Substitutions in a minibinder against an SseB-like protein

A leucine projects from a short, glycine-rich helix on the target, a type III secretion system SseB-like protein from Promicromonosporaceae. Near it lie strands bearing isoleucines and an arginine, and loops dotted with prolines. A 63-residue minibinder was modelled against this surface. All structures and binding effects described here were computed, and none was measured.

Target sequence: MPSQFENDQPDLPEVPGDLEIPDDLSALTGSAEPDLAALITQVADAEALAAACALAEIDVDAVPTPVGALAVLRDRSDGLPERAAAQISQVVKGVPLILVTRHGEQLTCHRWADGADEGELPPGLVLGGAPEALEDLVTGHLTVADLPGVVPSAGIGRLKAVRMLSAVSRRAKKKK

Starting binder sequence: RRFYRFPWLLLINPSPLRNGLYTREELERAFEAALAEAGDDPAERAYVRAFREWVLREYARAN

Computed backbone of the complex, before any changes:
Amino acid sequence: MPSQFENDQPDLPEVPGDLEIPDDLSALTGSAEPDLAALITQVADAEALAAACALAEIDVDAVPTPVGALAVLRDRSDGLPERAAAQISQVVKGVPLILVTRHGEQLTCHRWADGADEGELPPGLVLGGAPEALEDLVTGHLTVADLPGVVPSAGIGRLKAVRMLSAVSRRAKKKK
Amino acid sequence: RRFYRFPWLLLINPSPLRNGLYTREELERAFEAALAEAGDDPAERAYVRAFREWVLREYARAN
């Protein structure tokens, strides 16, 4: 009665087109903590980005830039940068963001939209047109401590975050 | 200013390349203007050329 072991178990039937086979190297995305992880967003106010991150329980320093607020992650362990990119890209529907990570001198940039990684971008194109402070932060030339206007998400409770987001919404309506 | 000019924002949101908002000729004219604006700055010219190549590649895939 050997049929249960050999002929009824082709491994290939579990390989549908949407299958993501975990490989031994997938640990590279979760095992090596990057030296920096940041979300480049089009959120106008650093306060709004910090409040959104607080609601998602993501610990960041939100940095104002001329092109939108940047979220610099404080905890970069265990796949958190990718999870944060997924969560924040769902909060701001229809507006993609760029996740930038650095390992040593190597930068990696991915576009995220609606909770999904939409692919890699050339880091030289992303940084070469970016505001100088953004490039300096990402490359490690500056830290958030060197910059004014930084809004940490830590310490923003759920109720306060809702109030902050409501206040930003009222300002946007009144501006119009 | 140039840091959030039309071409750079396409890295974040490439929808205008995919939905036919621009013709190839409009894109080429925009890059000619960007190259002229770079003047004799070799690094800026190299950036504009590299960005043009990326945009045209993405445009060709969608159209």
């Amino acid at each position: 009665m050997p049929s249960q072991f050999e002929n009824d178990q082709p491994d290939l039937p579990e390989v549908p087109g949407d299958l993501e086979i975990p490989d031994d190297l997938s640990a590279l995305t979760g095992s090596a903590e990057p030296d920096l992880a940041a979300l480049i967003t089009q959120v106008a106010d650093a306060e709004a980005l910090a409040a959104a991150c607080a609601l998602a329980e993501i610990d960041v320093d939100a940095v104002p830039t001329p092109v939108g607020a940047l979220a610099v992650l404080r905890d970069r362990s265990d796949g958190l940068p990718e999870r944060a990119a997924a969560q924040i890209s769902q909060v701001v529907k229809g507006v993609p963001l760029i996740l930038v990570t650095r390992h040593g001198e190597q930068l990696t940039c991915h576009r995220w939209a609606d909770g999904a990684d939409e692919g890699e971008l050339p880091p030289g194109l992303v940084l070469g047109g970016a505001p100088e402070a953004l490039e300096d932060l990402v490359t490690g030339h500056l830290t958030v401590a060197d910059l004014p206007g930084v809004v940490p998400s830590a310490g923003i409770g759920r109720l306060k975050a809702v109030r902050m987001l409501s206040a930003v919404s009222r300002r946007a309506k009144k501006k119009k | 200013r140039r840091f959030y000019r039309f071409p750079w924002l396409l890295l974040i949101n490439p929808s205008p390349l995919r939905n036919g908002l621009y013709t190839r000729e409009e894109l080429e004219r925009a890059f000619e203007a960007a190259l002229a604006e770079a003047g004799d700055d070799p690094a800026e010219r190299a950036y504009v050329r590299a960005f043009r190549e990326w945009v045209l590649r993405e445009y060709a895939r969608a159209n």

In the starting model, the binder's Leu11, Tyr47, Phe51 and Trp54 surrounded that leucine, target Leu125. From the binder's first helix, Trp8 hydrogen-bonded to the backbone of target Val126, while Ile12 rested against target Gln42 and Ile98. Each step below altered the best design so far and was compared with it.

1. With aspartate in place of Ile12, the binder's affinity declined sharply in silico. The isoleucine had lain against target Gln42 and Ile98, with its backbone hydrogen-bonded to target Arg111. The variant could not be placed reliably on the target. A likely reason is that a carboxylate gives up water at great cost when pressed against a largely nonpolar surface.

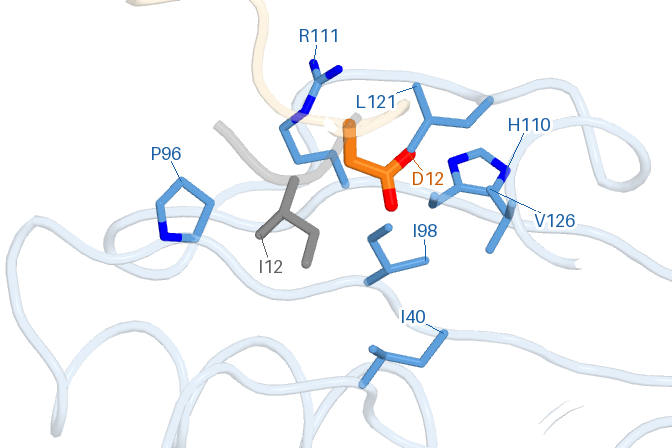
Aspartate (orange) in place of binder Ile12 (gray), with the variant laid onto the earlier design's pose near target Ile40, Ile98, Arg111 and Val126 (blue). Throughout, dashed lines are the polar contacts of just the one model drawn; the text counts only contacts that most of the models share.

2. Introduced into the binder, arginine in place of Asn19 gave a lower predicted affinity. Neither side chain made steady contact with the target from this loop position, so the contacts do not explain the loss.

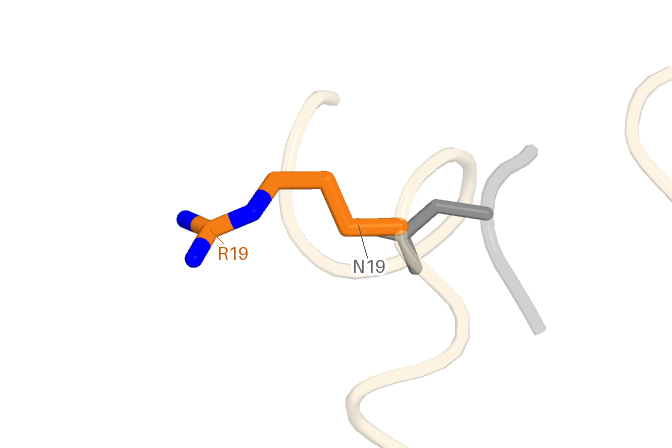
Arginine in place of binder Asn19, with no target residue close enough to be drawn.

3. Our model estimated that tryptophan in place of Leu11, together with tyrosine in place of Ile12, greatly diminished binding. Binder Leu11 had fitted against target Leu125 and Val126, and Ile12 against target Gln42 and Ile98. No trustworthy bound arrangement emerged for the variant. Adjacent aromatic rings may have crowded this face of the first helix, though their separate effects are unknown.

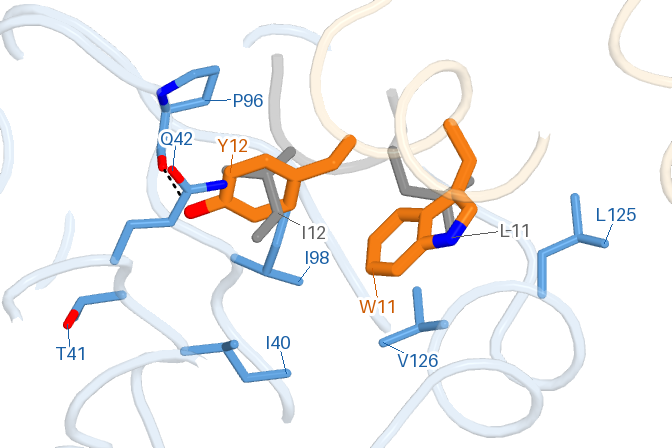
Tryptophan and tyrosine in place of binder Leu11 and Ile12, with target Gln42, Ile98, Leu125 and Val126.

4. Introducing lysine in place of Leu11 was predicted to lower binding severely. The binder again had no dependable position on the target. Lysine has a long hydrocarbon stem, but its charged tip presumably suited target Leu125 and Val126 much less than leucine's nonpolar branch had. The starting binder remained the best design so far.

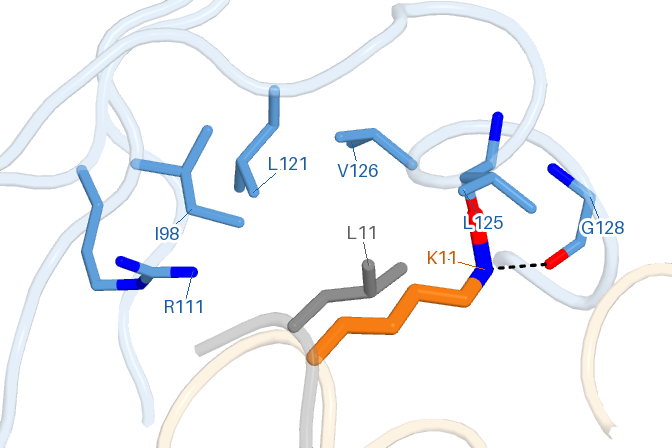
Lysine in place of binder Leu11, with target Arg111, Leu121, Leu125 and Val126.

5. Per the model, methionine in place of Phe51 boosted affinity for the target. Both side chains reached target Leu125 from the binder's fourth helix, so no new partner accounted for the gain. Flexible methionine may have settled around the branched leucine more comfortably than a rigid ring. Met51 was carried forward.

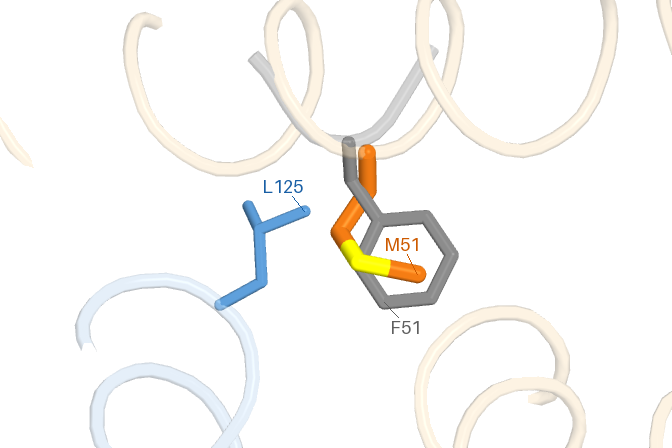
Methionine in place of binder Phe51, beside target Leu125.

6. With leucine in place of Phe3, computed affinity fell below that of the best design so far. From the binder's opening loop, the ring had covered target Pro66, Val67, Ala130 and Pro131, whereas leucine found no lasting contact. Binder Trp8 gained packing against target Val126, apparently too little to compensate, and Phe3 was kept.

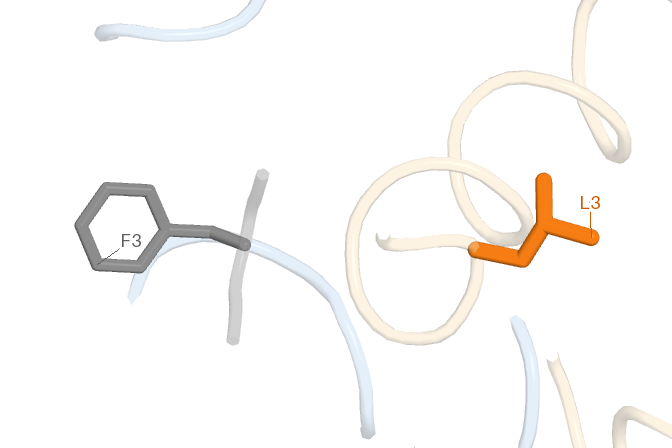
Leucine in place of binder Phe3, with the old binder laid onto the new pose and no target residue near enough to draw.

7. Phenylalanine in place of Leu11 and methionine in place of Ile12 together left predicted affinity badly compromised. Both kept their backbone hydrogen bonds to target Arg111. Phe11 added target Leu121, and Met12 exchanged target Gln42 for Ile40 and Val126. Elsewhere, binder Ala50 met target Leu125 while Met51 lost it, and binder Phe3 left target Ala130 and Pro131. The new side chains may have gained their contacts by shifting the rest of the binder.

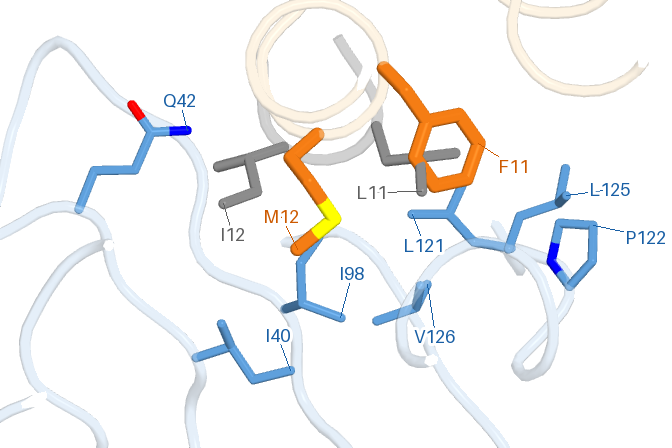
Phenylalanine and methionine in place of binder Leu11 and Ile12, with target Ile40, Ile98, Leu121, Leu125 and Val126.

8. Our model estimated that valine in place of Tyr4, with phenylalanine in place of Leu9, left binding about the same. Valine lost the tyrosine's packing against target Pro66 and Val67 and its hydrogen bond to the Pro66 backbone. Phe9, however, lay against target Gln42 and Val67, where leucine had only grazed Gln42. Binder Leu11 also gained target Leu121, while Phe3 lost target Ala130 and Pro131. Gains and losses may have cancelled, and neither substitution was kept.

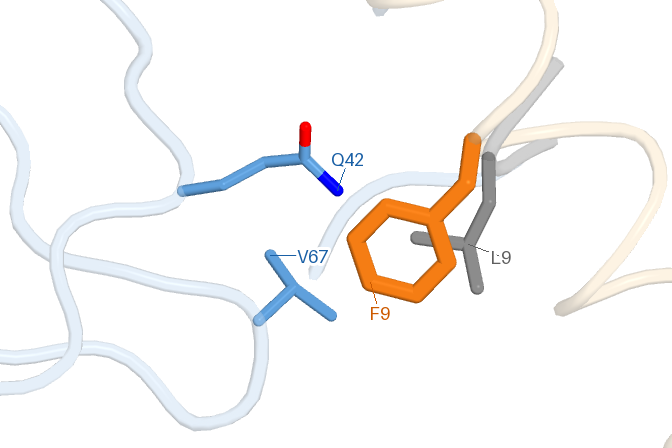
Phenylalanine in place of binder Leu9, with target Gln42 and Val67.

9. Introducing phenylalanine in place of both Trp8 and Ile12 was predicted to lower binding. Phe8 touched target Val126 and Gly129 but lost Val67 and Ala130, and without an indole NH it could not hydrogen-bond to the Val126 backbone. Phe12 spread onto target Ile40, Thr41 and Leu97 but lost the backbone bond to Arg111. Either substitution could have caused the decline.

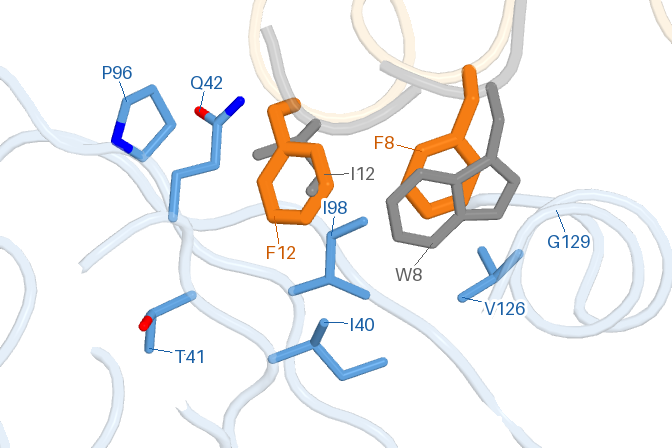
Phenylalanines in place of binder Trp8 and Ile12, with target Ile40, Gln42, Ile98, Val126 and Gly129.

10. Per the model, asparagine in place of Tyr4 lowered affinity. Like valine, it gave up the contacts with target Pro66 and Val67. Binder Phe3 also slipped off target Pro131, although Trp8 gained packing on target Val126. The result fits the idea that Phe9 had offset the loss of tyrosine in step 8, but valine might simply have been better tolerated.

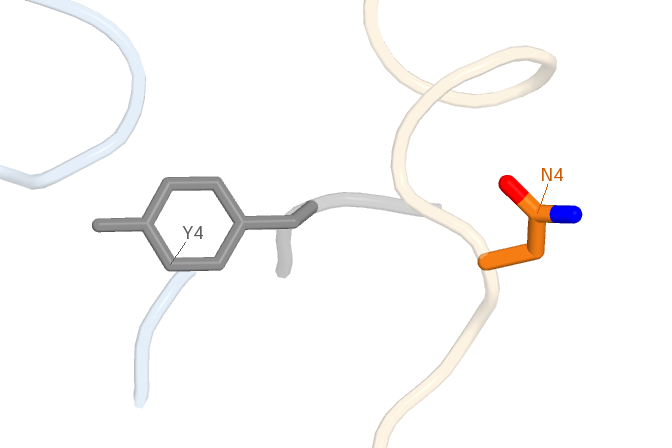
Asparagine in place of binder Tyr4, with the old binder laid onto the new pose and no target residue within drawing range.

11. With phenylalanine alone in place of Leu11, affinity declined in silico. The ring kept leucine's contacts and added target Leu121 and Pro122. Binder Arg18 gained a salt bridge to target Glu118, and binder Arg1 a hydrogen bond to the backbone of target Gly128. Yet binder Ala50 again replaced Met51 against target Leu125, Trp8 lost target Gly129, and Ile12 lost target Gln42. Bulk at position 11 seemed to unseat its neighbours, and the steeper fall in step 7 suggests that Met12 had added a penalty there.

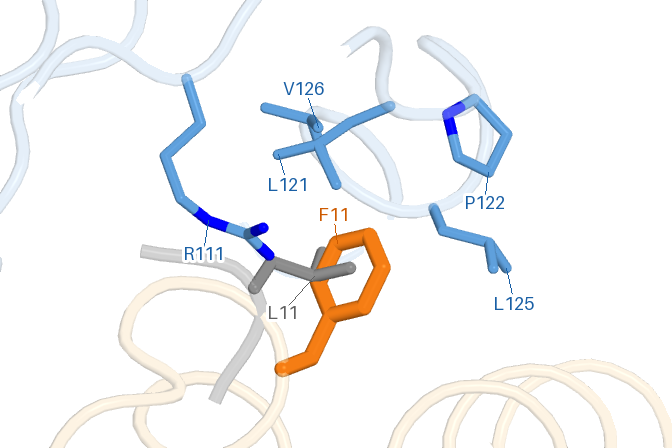
Phenylalanine in place of binder Leu11, with target Arg111, Leu121, Pro122, Leu125 and Val126.

12. Introduced together, methionine in place of Phe3 and threonine in place of Leu9 roughly conserved predicted affinity. Met3 lost the ring's packing and only brushed target Gly129, while Thr9, like leucine, hardly reached target Gln42. Binder Tyr4 picked up target Pro131 and a backbone-to-backbone hydrogen bond with Gly129, so the loop may have compensated by rearranging. Neither substitution was carried forward.

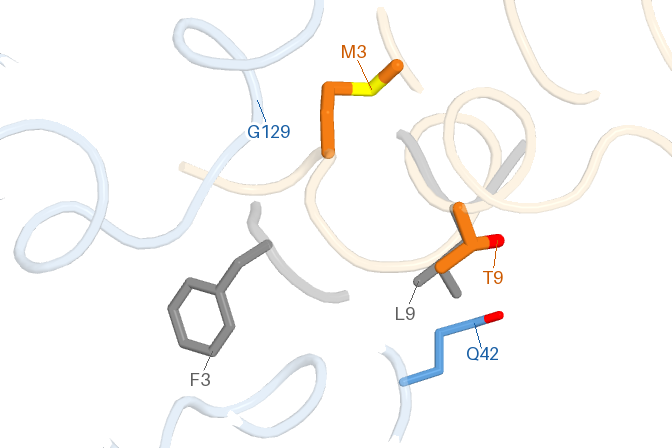
Methionine and threonine in place of binder Phe3 and Leu9, with the old binder laid onto the new pose near target Gln42 and Gly129.

13. Our model estimated that phenylalanine in place of Ile12, with leucine in place of Pro14, diminished binding. Phe12 again added target Ile40, Thr41 and Leu97, but Leu14 only skimmed target Arg111, against which the proline had rested in the binder's second helix. Binder Leu11 lost its backbone bond to that arginine, Asn13 left target Pro96, and Phe3 left target Ala130. Extra bulk, the loss of proline's rigidity, or both may have disturbed the fit.

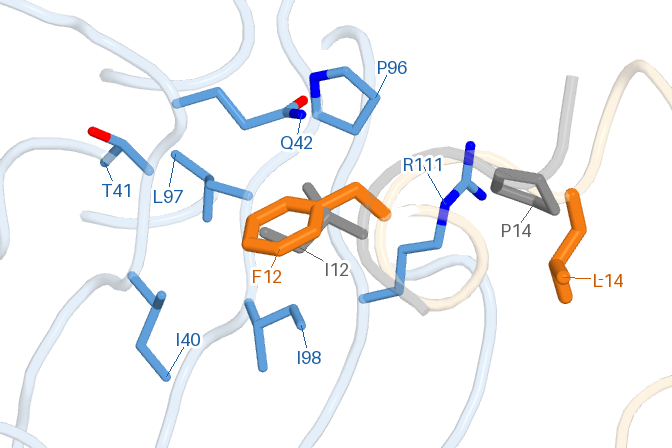
Phenylalanine and leucine in place of binder Ile12 and Pro14, with target Ile40, Gln42, Pro96, Ile98 and Arg111.

14. Introducing aspartate in place of Asn13 and tryptophan in place of Tyr47 was predicted to raise binding. Asp13, in a loop, stayed against target Pro96. In the fourth helix, Trp47 still covered target Leu125, Gly128 and Gly129, keeping the hydrogen bond to the backbone of Leu125 but not of Gly129. Binder Arg5 gained a hydrogen bond to the backbone of target Pro66, Leu9 settled on target Gln42, and Ile12 reached target Pro96 while losing its bond to Arg111. A broad indole may suit the flat surface that glycines leave, and aspartate may complement nearby target Arg111, but neither substitution was tested alone. Both were carried forward.

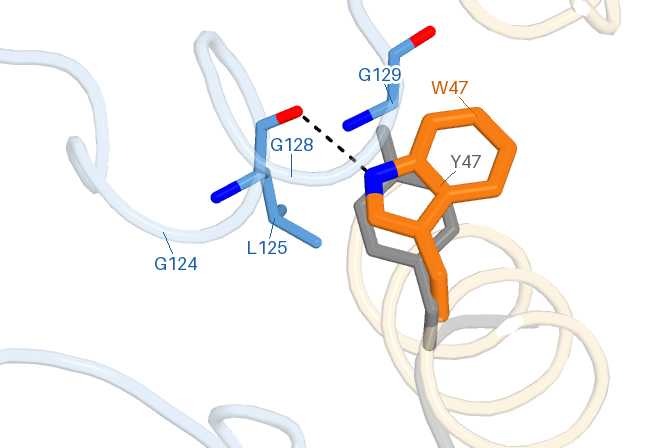
Tryptophan in place of binder Tyr47, with target Gly124, Leu125, Gly128 and Gly129.

15. Per the model, isoleucine in place of Asp13 lowered affinity steeply. Isoleucine lost the contact with target Pro96 and scarcely met Arg111, and binder Leu9 came away from target Gln42. Aspartate and asparagine often stabilize turns and the starts of helices, a role that a nonpolar, beta-branched residue probably could not fill here.

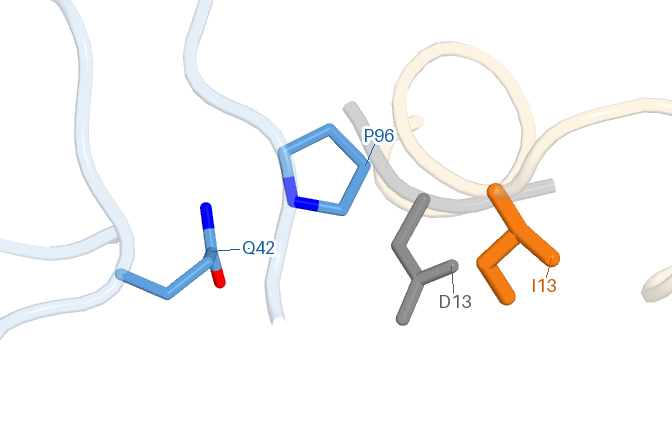
Isoleucine in place of binder Asp13, with target Gln42 and Pro96.

16. With aspartate in place of Leu10 and histidine in place of Ala50, computed affinity fell far below that of the best design so far. The original residues, in the first and fourth helices, had made only glancing contact with target Arg111 and Leu125 respectively, yet the variant yielded no reliable complex. Such light contacts do not explain the loss, which might reflect disturbed packing within the binder.

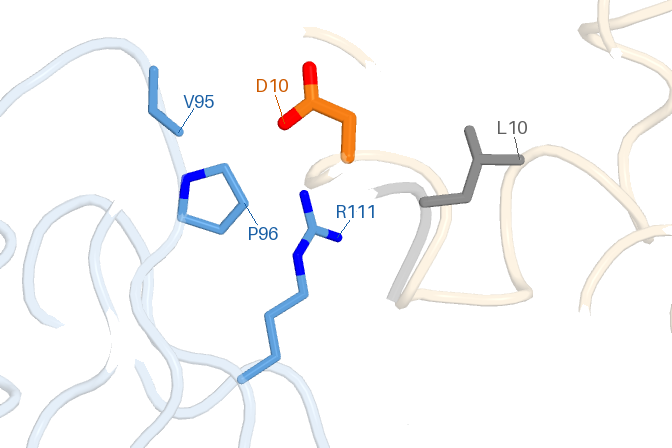
Aspartate in place of binder Leu10, with target Val95, Pro96 and Arg111.

The best design overall came from step 14, with aspartate in place of Asn13, tryptophan in place of Tyr47 and methionine in place of Phe51. It was predicted to bind far better than the starting binder, and its interface was modelled with confidence.

Final binder sequence: RRFYRFPWLLLIDPSPLRNGLYTREELERAFEAALAEAGDDPAERAWVRAMREWVLREYARAN

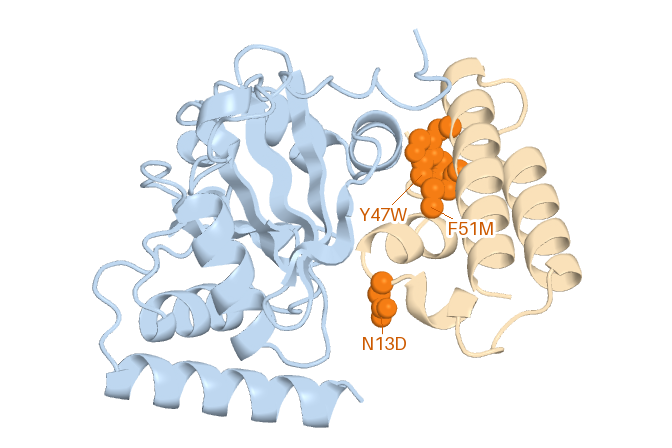
The final complex, with the target pale blue, the binder pale orange and the side chains that differ from the start shown as orange spheres.

The predictions favor a binder that encloses target Leu125 in nonpolar side chains: leucine at 11, methionine at 51, tryptophan at 54 (never varied), and a broad aromatic at 47 lying over target Gly128 and Gly129. Tryptophan at 47 was favored jointly with aspartate at 13, where a small polar residue fared much better than isoleucine. The preferred binder also keeps Ile12 against target Ile98, Trp8 bonded to the backbone of target Val126, and Pro14 beside target Arg111. Aromatics at binder positions 3 and 4 suit the target's proline-bearing loops, although some paired substitutions there were tolerated.

The predictions argue against charges or aromatic rings at binder positions 11 and 12, and against combining aspartate at 10 with histidine at 50. They favor a fit that preserves the surrounding interface over a larger side chain that merely touches more of the target.